Interviewer: The target is the YueH-like protein from Bacillaceae: MKIRKAIISDEQTPAKVYIYENKKEEYMVVAIPDLEWSFFLRYEEEPETLRERLASSLKRVVAQEQLEMLVNKLLYWVHEM

The starting nanobody, numbered sequentially like the target, is: QVQLVESGGGLVQPGGSLRLSCAASGFDFSKSGMNWVRQPPGKGLEWVSGISGSRNVKVYADSVEGRFTIIRDNDKKMVYLQMTSLKTEDTAVYYCAKDFFINLRDRHKYLDHEGQGTQVTVSS

Folding the sequences together gives this model.
């Protein structure tokens, strides 16, 4: 499991982003406790569907201004696991 | 319809600077986030930086944060990447893009639209 930090709002303290990977079962869990938000994904998911599903889920907990760039950072970190 | 034209690449020495440009057309530029993505020799695509349509949110890959700055000019439909303190590992073809996608089965990245790219070579 890896822990990352992201600026999600005007807050001075970055939010912690927890990324768990199970390589044997081929899934990941991304959690941001400060947003009370988590997201489950599988390796087999189609890339465009994955991006859309992540954006749709995250939209419920972040402002539109932050949404697209946070999606980009999360995908960047997920890819590097 | 979407067209992205990158320019400004070249040969520079380590520690040098370059500014890359991307001319965009065929979509509502000011409402779309934009990204820089690069492909080092013999490797897959690496996301470098993104900027929101509002210009208020900028994000960077960990390896370039503090050295690169993404900028946009919505009136001219241009995105720039100001690169400083360049290193040999920054050598790559640089592309601008609206979105990127990942396939986790093979860890492959791809872009929804891409131009020809612009070559940056950092060598002593």
């Amino acid at each position: 499991m890896k822990i990352r930090k992201a600026i999600i709002s005007d807050e001075q303290t970055p939010a912690k982003v927890y990324i768990y990977e199970n390589k044997k079962e081929e899934y990941m869990v991304v959690a941001i406790p400060d947003l009370e938000w988590s997201f489950f994904l599988r390796y087999e998911e189609e890339p465009e569907t994955l991006r859309e599903r992540l954006a749709s889920s995250l939209k419920r907990v972040v402002a539109q201004e932050q949404l697209e760039m946070l999606v980009n950072k999360l995908l960047y970190w997920v890819h590097e696991m | 319809q979407v067209q992205l034209v990158e320019s400004g690449g070249g040969l520079v020495q380590p520690g040098g600077s370059l500014r890359l440009s991307c001319a965009a057309s065929g979509f509502d530029f000011s409402k779309s986030g934009m990204n820089w993505v690069r492909q080092p020799p013999g490797k897959g695509l690496e996301w470098v930086s993104g900027i929101s349509g509002s210009r208020n949110v900028k994000v960077y890959a960990d390896s370039v944060e503090g050295r690169f700055t993404i900028i946009r000019d919505n009136d001219k439909k241009m995105v720039y990447l100001q690169m400083t303190s360049l290193k040999t590992e920054d050598t790559a073809v640089y592309y601008c893009a609206k979105d990127f996608f990942i396939n986790l089965r093979d860890r492959h990245k791809y872009l929804d639209h891409e131009g020809q790219g612009t070559q940056v070579t950092v060598s002593s």

Designer: Every structure and outcome here is a computed prediction, not a laboratory measurement.

Interviewer: What does Asn56Lys + Phe101Tyr + Asp112Lys do to the binder?

Designer: Binder Asn56, in CDR2, hydrogen-bonds to target Glu65. In CDR3, Phe101 lies against target Pro47, Glu48 and Arg51, while Asp112 has no steady partner. Predicted affinity rises, making this mutant the reference we build on. Lys56 rests against Glu65, Tyr101 keeps the same neighbours, and Lys112 makes no lasting contact. Added positive charge may suit this acidic surface, but no single mutation can be credited.

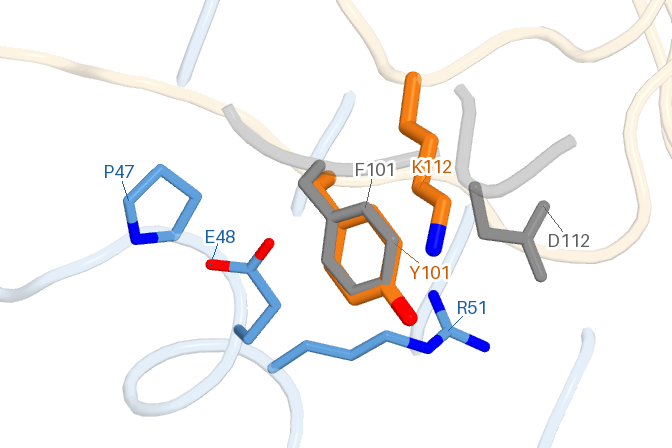
Phe101Tyr and Asp112Lys, with old side chains gray, new ones orange, and target Pro47, Glu48 and Arg51 blue. Here and below, any dashes link polar atoms that lie close in one sampled model; a bond that most other predictions lack is treated as absent in the text.

Interviewer: What about Leu104Asn, in CDR3?

Designer: The leucine nestles against target Met28, Tyr43 and Val78. This mutant scores far below the reference. It has no reliable pose, probably because a polar amide is a poor match for that hydrophobic patch.

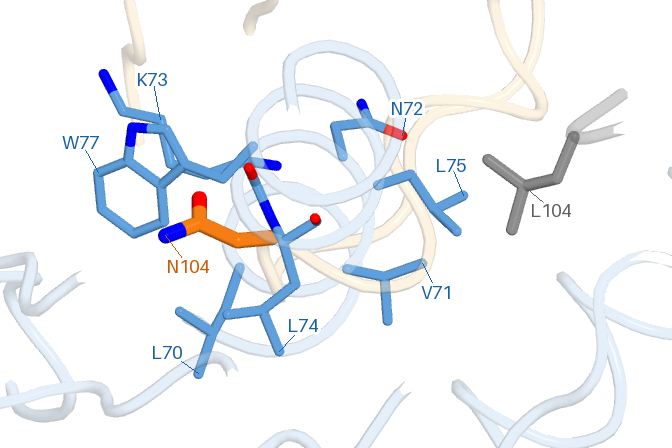
Leu104Asn overlaid on the reference pose, with target Leu70 through Leu75 and Trp77.

Interviewer: And Gly50Arg?

Designer: This glycine, at the start of CDR2, only grazes target Met69. Predicted affinity falls sharply. The arginine hydrogen-bonds to target Asn72 but presses against the similarly charged Arg51. The pose shifts, and binder Gly33 and Asn35 lose their hydrogen bonds to target Glu68 and Asn72. Bulk and repulsion likely outweigh the new contacts.

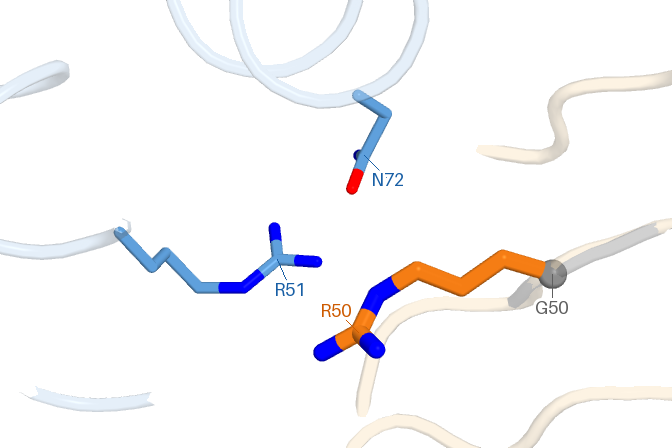
Gly50Arg with target Arg51 and Asn72, the earlier binder overlaid on the new pose.

Interviewer: How does Tyr101Asn fare?

Designer: The binder's ring covers target Pro47, Glu48 and Arg51. The mutant scores far below the reference and cannot be placed with confidence. Asparagine is presumably too small and polar to cover that surface.

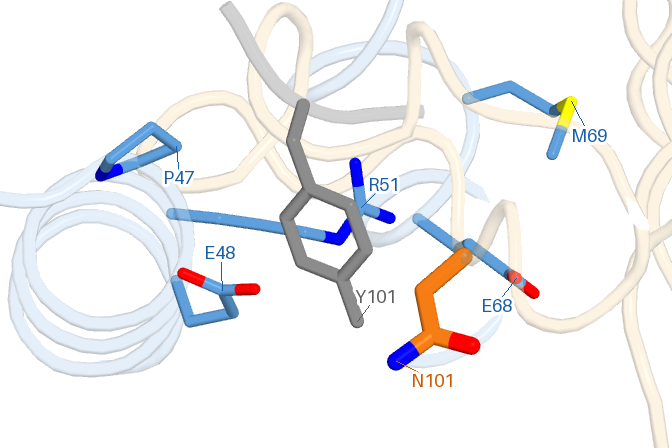
Tyr101Asn overlaid on the reference pose, with target residues including Pro47, Glu48 and Arg51.

Interviewer: What happens with Leu104Ser?

Designer: This again replaces the leucine touching target Met28, Tyr43 and Val78. Predicted affinity falls steeply, and no dependable pose emerges. Two polar replacements now behave alike, suggesting that the position needs a hydrophobic side chain.

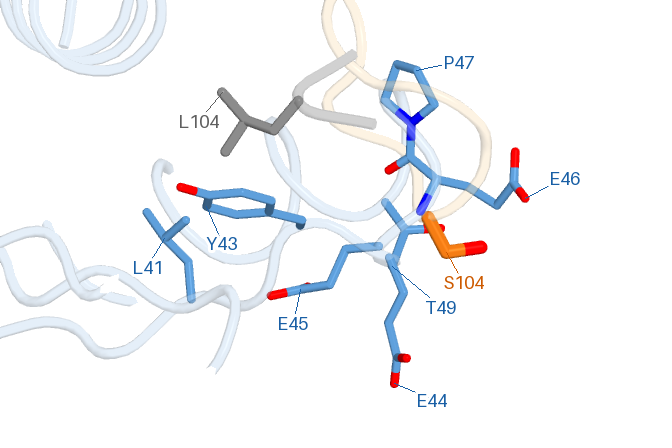
Leu104Ser overlaid on the reference pose, with target residues including Leu41, Tyr43 and Glu44.

Interviewer: How about Ser54Tyr + Lys56Ile + Lys98Tyr?

Designer: In CDR2, Ser54 hydrogen-bonds to target Glu65 and Lys56 leans on it. Lys98, at the base of CDR3, brushes target Glu68. The combination scores far below the reference. Tyr54 hardly reaches Glu65, and the other two have no steady contact. Losing polar partners for the glutamates may be responsible, though the mutations' effects cannot be separated.

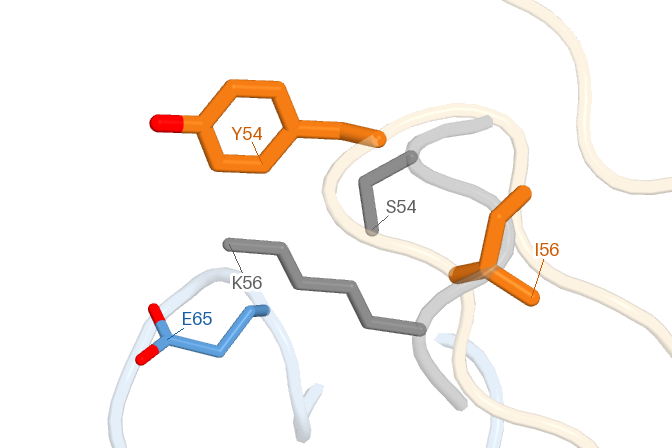
Ser54Tyr and Lys56Ile with target Glu65.

Interviewer: What does Gly53Ser do?

Designer: This CDR2 glycine has no regular contact with the target. Predicted affinity is essentially unchanged. Ser53 makes a backbone hydrogen bond with target Glu68, while binder Ser54 loses its bond to Glu65, so one may offset the other. The glycine stays.

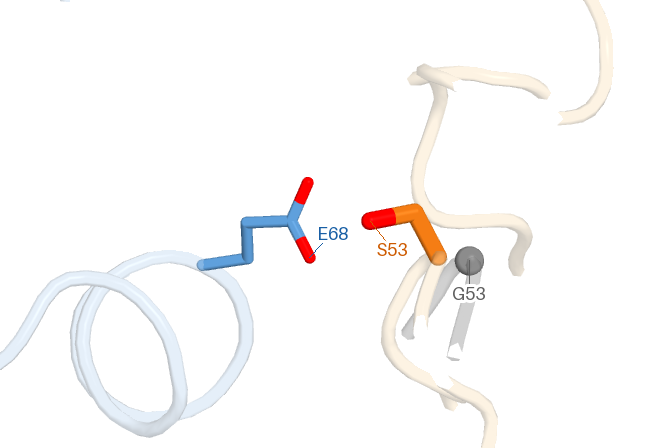
Gly53Ser with target Glu68.

Interviewer: And Asp99Tyr, in CDR3?

Designer: In the reference, the aspartate sits near target Glu68, another negative charge. The mutant scores about level and is not kept. Tyr99 lies against target Arg51, and binder Val59 gains contact with target Lys73. These contacts don't explain why removing an apparent repulsion brings no gain.

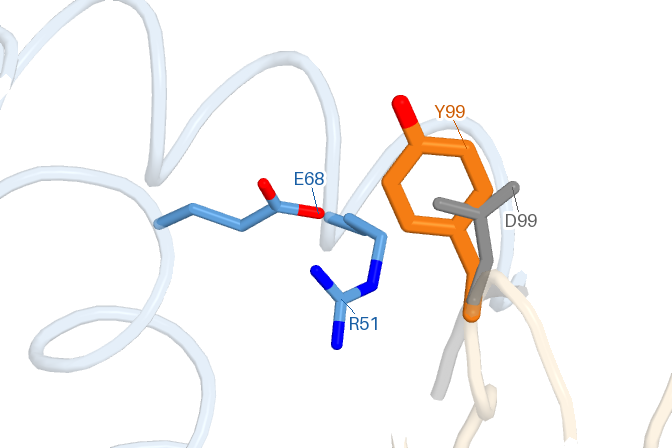
Asp99Tyr with target Arg51 and Glu68.

Interviewer: What comes of Ile51Tyr + Ser54Tyr + Phe100Trp?

Designer: Binder Ile51 skims target Met69, and Ser54 bonds to Glu65. Phe100, in CDR3, touches target Asn72, Leu75 and Tyr76 and has a backbone hydrogen bond with Arg51. Predicted affinity falls a long way. Neither tyrosine finds a steady partner, Trp100 retains only Arg51 and Leu75, and binder Lys56 and Val57 come off Glu65. The larger rings may fit poorly in either loop.

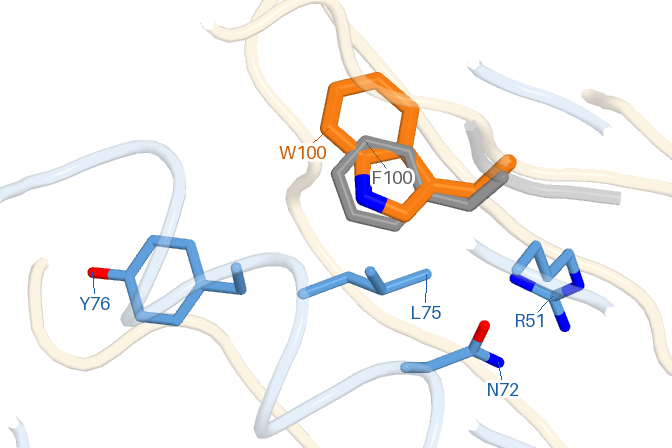
Phe100Trp with target Arg51, Asn72, Leu75 and Tyr76.

Interviewer: How does Val59Leu + Ile102Val + Leu104Ile compare?

Designer: Binder Val59, just past the CDR2 loop, touches target Met69. In CDR3, Ile102 sits among target Leu50, Leu75, Val78 and His79, and Leu104 meets Met28, Tyr43 and Val78. The mutant scores far below the reference. Leu59 adds target Lys73, but Val102 loses Leu50 and Val78, and Ile104 trades Met28 for Leu50. Some contacts with target Glu65 and Asn72 also disappear. All three residues remain hydrophobic, so shape probably matters too.

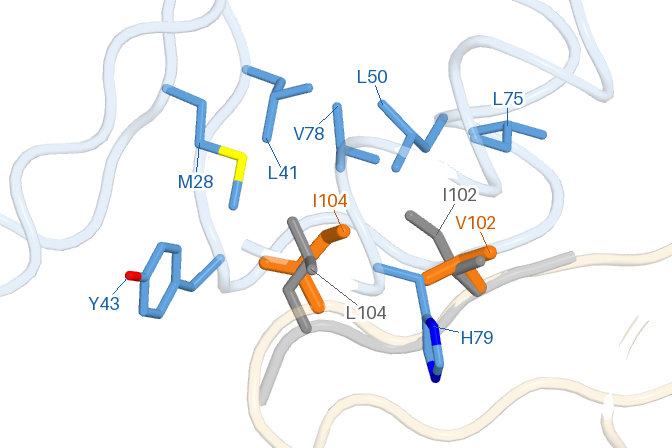
Leu104Ile and Ile102Val with target residues including Met28, Tyr43, Leu50 and Val78.

Interviewer: What about Ser54Ile + Lys98Thr + Phe100Leu?

Designer: Ser54 bonds to target Glu65, Lys98 just reaches target Glu68, and Phe100 engages target Arg51, Asn72, Leu75 and Tyr76. Predicted affinity falls heavily. Without a trustworthy pose, I can only suggest that losing the hydroxyl, the charge or the ring contributes.

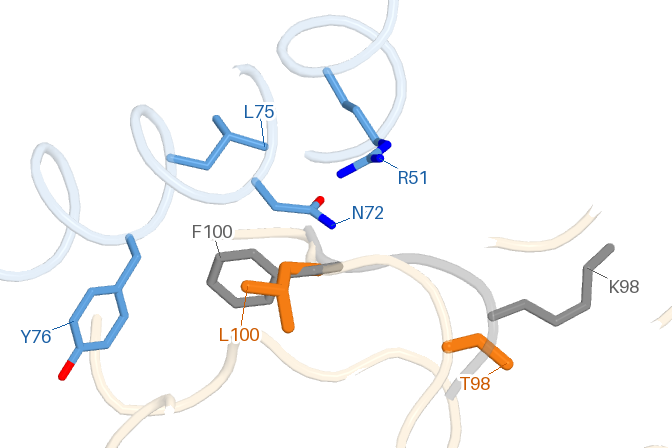
Phe100Leu and Lys98Thr with target Arg51, Asn72, Leu75 and Tyr76.

Interviewer: And Lys56Gly on its own?

Designer: The lysine lies along target Glu65. With glycine, the design scores far below the reference. Position 56 loses its contact, and binder Ser54 and Val57 also let go of Glu65. A side chain here seems to help hold CDR2 against the target, whereas glycine may leave the loop too flexible.

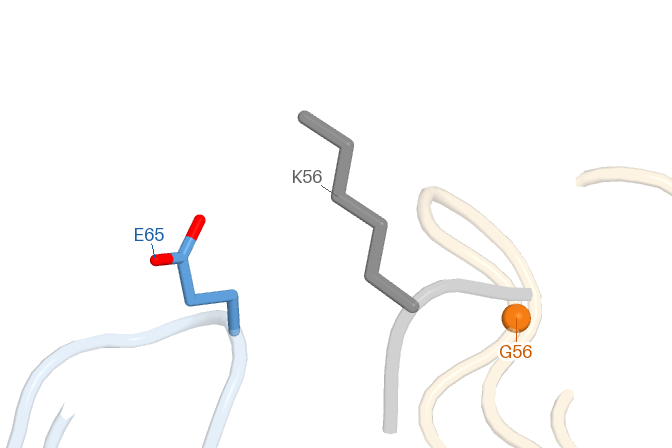
Lys56Gly with target Glu65.

Interviewer: What does Gly33Tyr do in CDR1?

Designer: The glycine's backbone hydrogen-bonds to target Glu68. There is a large fall in predicted affinity. The tyrosine touches target Glu68, Met69 and Asn72, but the backbone bond is gone. Binder Asn35 and Trp47 lose Asn72, and Ala61 loses target Tyr76. The ring probably wedges apart closely fitting surfaces.

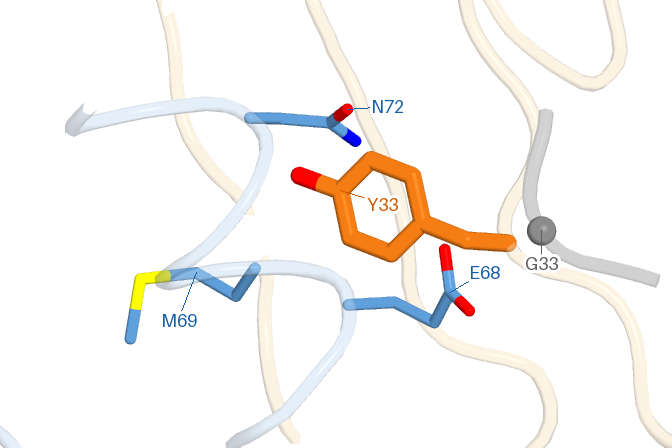
Gly33Tyr with target Glu68, Met69 and Asn72.

Interviewer: How does Lys56Asn + Asp106His + Lys112Asp turn out?

Designer: It restores two starting residues and changes another in CDR3. Of the three, only Lys56 steadily touches the target, at Glu65. The mutant scores below the reference. Asn56 hydrogen-bonds to Glu65, binder Ser54 stops doing so, and His106 and Asp112 have no stable partners. This fits a benefit from the lysines, though the histidine clouds the comparison.

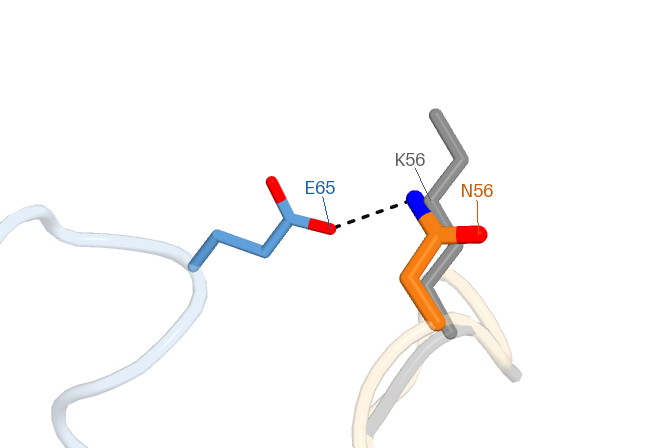
Lys56Asn with target Glu65.

Interviewer: What happens with Lys109Tyr?

Designer: This CDR3 lysine touches target His79 in the starting design but has no steady contact in the reference. Predicted affinity rises, and the mutant becomes the new reference. Tyr109 both rests against His79 and hydrogen-bonds to it, although binder Trp47 loses target Asn72. A rigid ring with a hydroxyl likely suits the histidine better than a flexible, charged chain does.

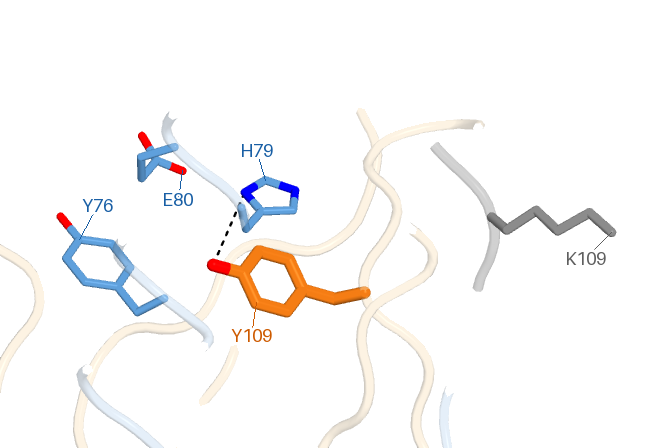
Lys109Tyr with target Tyr76, His79 and Glu80, the earlier binder overlaid on the new pose.

Interviewer: And Ser54Thr + Val57Ile + Tyr101Met?

Designer: Binder Ser54 bonds to target Glu65, Val57 touches Glu65 and Met69, and Tyr101 covers Pro47, Glu48 and Arg51. This mutant scores below the new reference. Thr54 only grazes Glu65, Ile57 adds target Gln66, and Met101 keeps the ring's neighbours. Binder Arg107 loses a hydrogen bond to target Met81's backbone, and Lys112 loses a contact it has in this reference with Glu48. The lost bonds or the missing ring could each contribute.

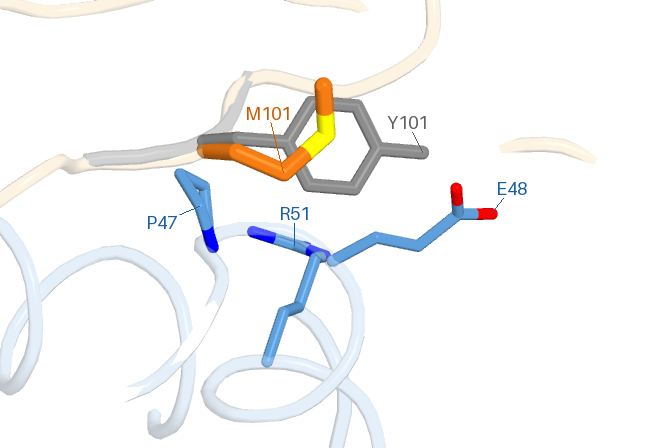
Tyr101Met with target Pro47, Glu48 and Arg51.

Interviewer: Which design comes out best overall?

Designer: The one carrying Asn56Lys + Phe101Tyr + Lys109Tyr + Asp112Lys. Its predicted affinity is far above the starting design's, and its interface is modelled with confidence.

Its sequence is: QVQLVESGGGLVQPGGSLRLSCAASGFDFSKSGMNWVRQPPGKGLEWVSGISGSRKVKVYADSVEGRFTIIRDNDKKMVYLQMTSLKTEDTAVYYCAKDFYINLRDRHYYLKHEGQGTQVTVSS

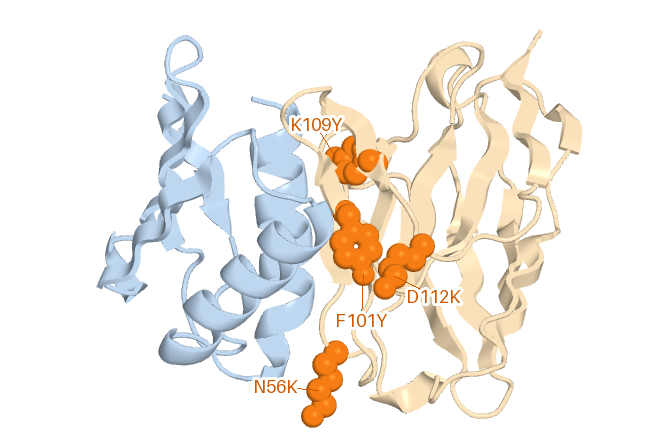
The whole final complex, with the target pale blue, the binder pale orange and side chains that differ from the start as orange spheres.

Interviewer: So what does this target want from a binder?

Designer: The predictions favor a closely fitted, hydrophobic CDR3. Leu104 meets target Tyr43 and Val78, and an aromatic ring at 101 covers target Pro47, Glu48 and Arg51. Single mutations point to the importance of both positions. Phe100 and Ile102, around target Leu75, also look worth keeping, though they change only in combinations. At binder position 109, tyrosine is favored for target His79.

Around that core, the models favor complementary polar groups. Binder Ser54 and Lys56 meet target Glu65, while Arg105, Arg107 and Lys112 form salt bridges with target Glu44, Glu21 and Glu48, respectively. Binder Asp62 pairs with target Arg4 and Lys73. None of these bridges is tested alone.

Serine at binder position 53 and tyrosine at 99 are tolerated without gain. The predictions argue against small polar residues at 101 or 104, glycine at 56, and bulky replacements for Gly33 or Gly50, where new contacts come at the expense of existing hydrogen bonds.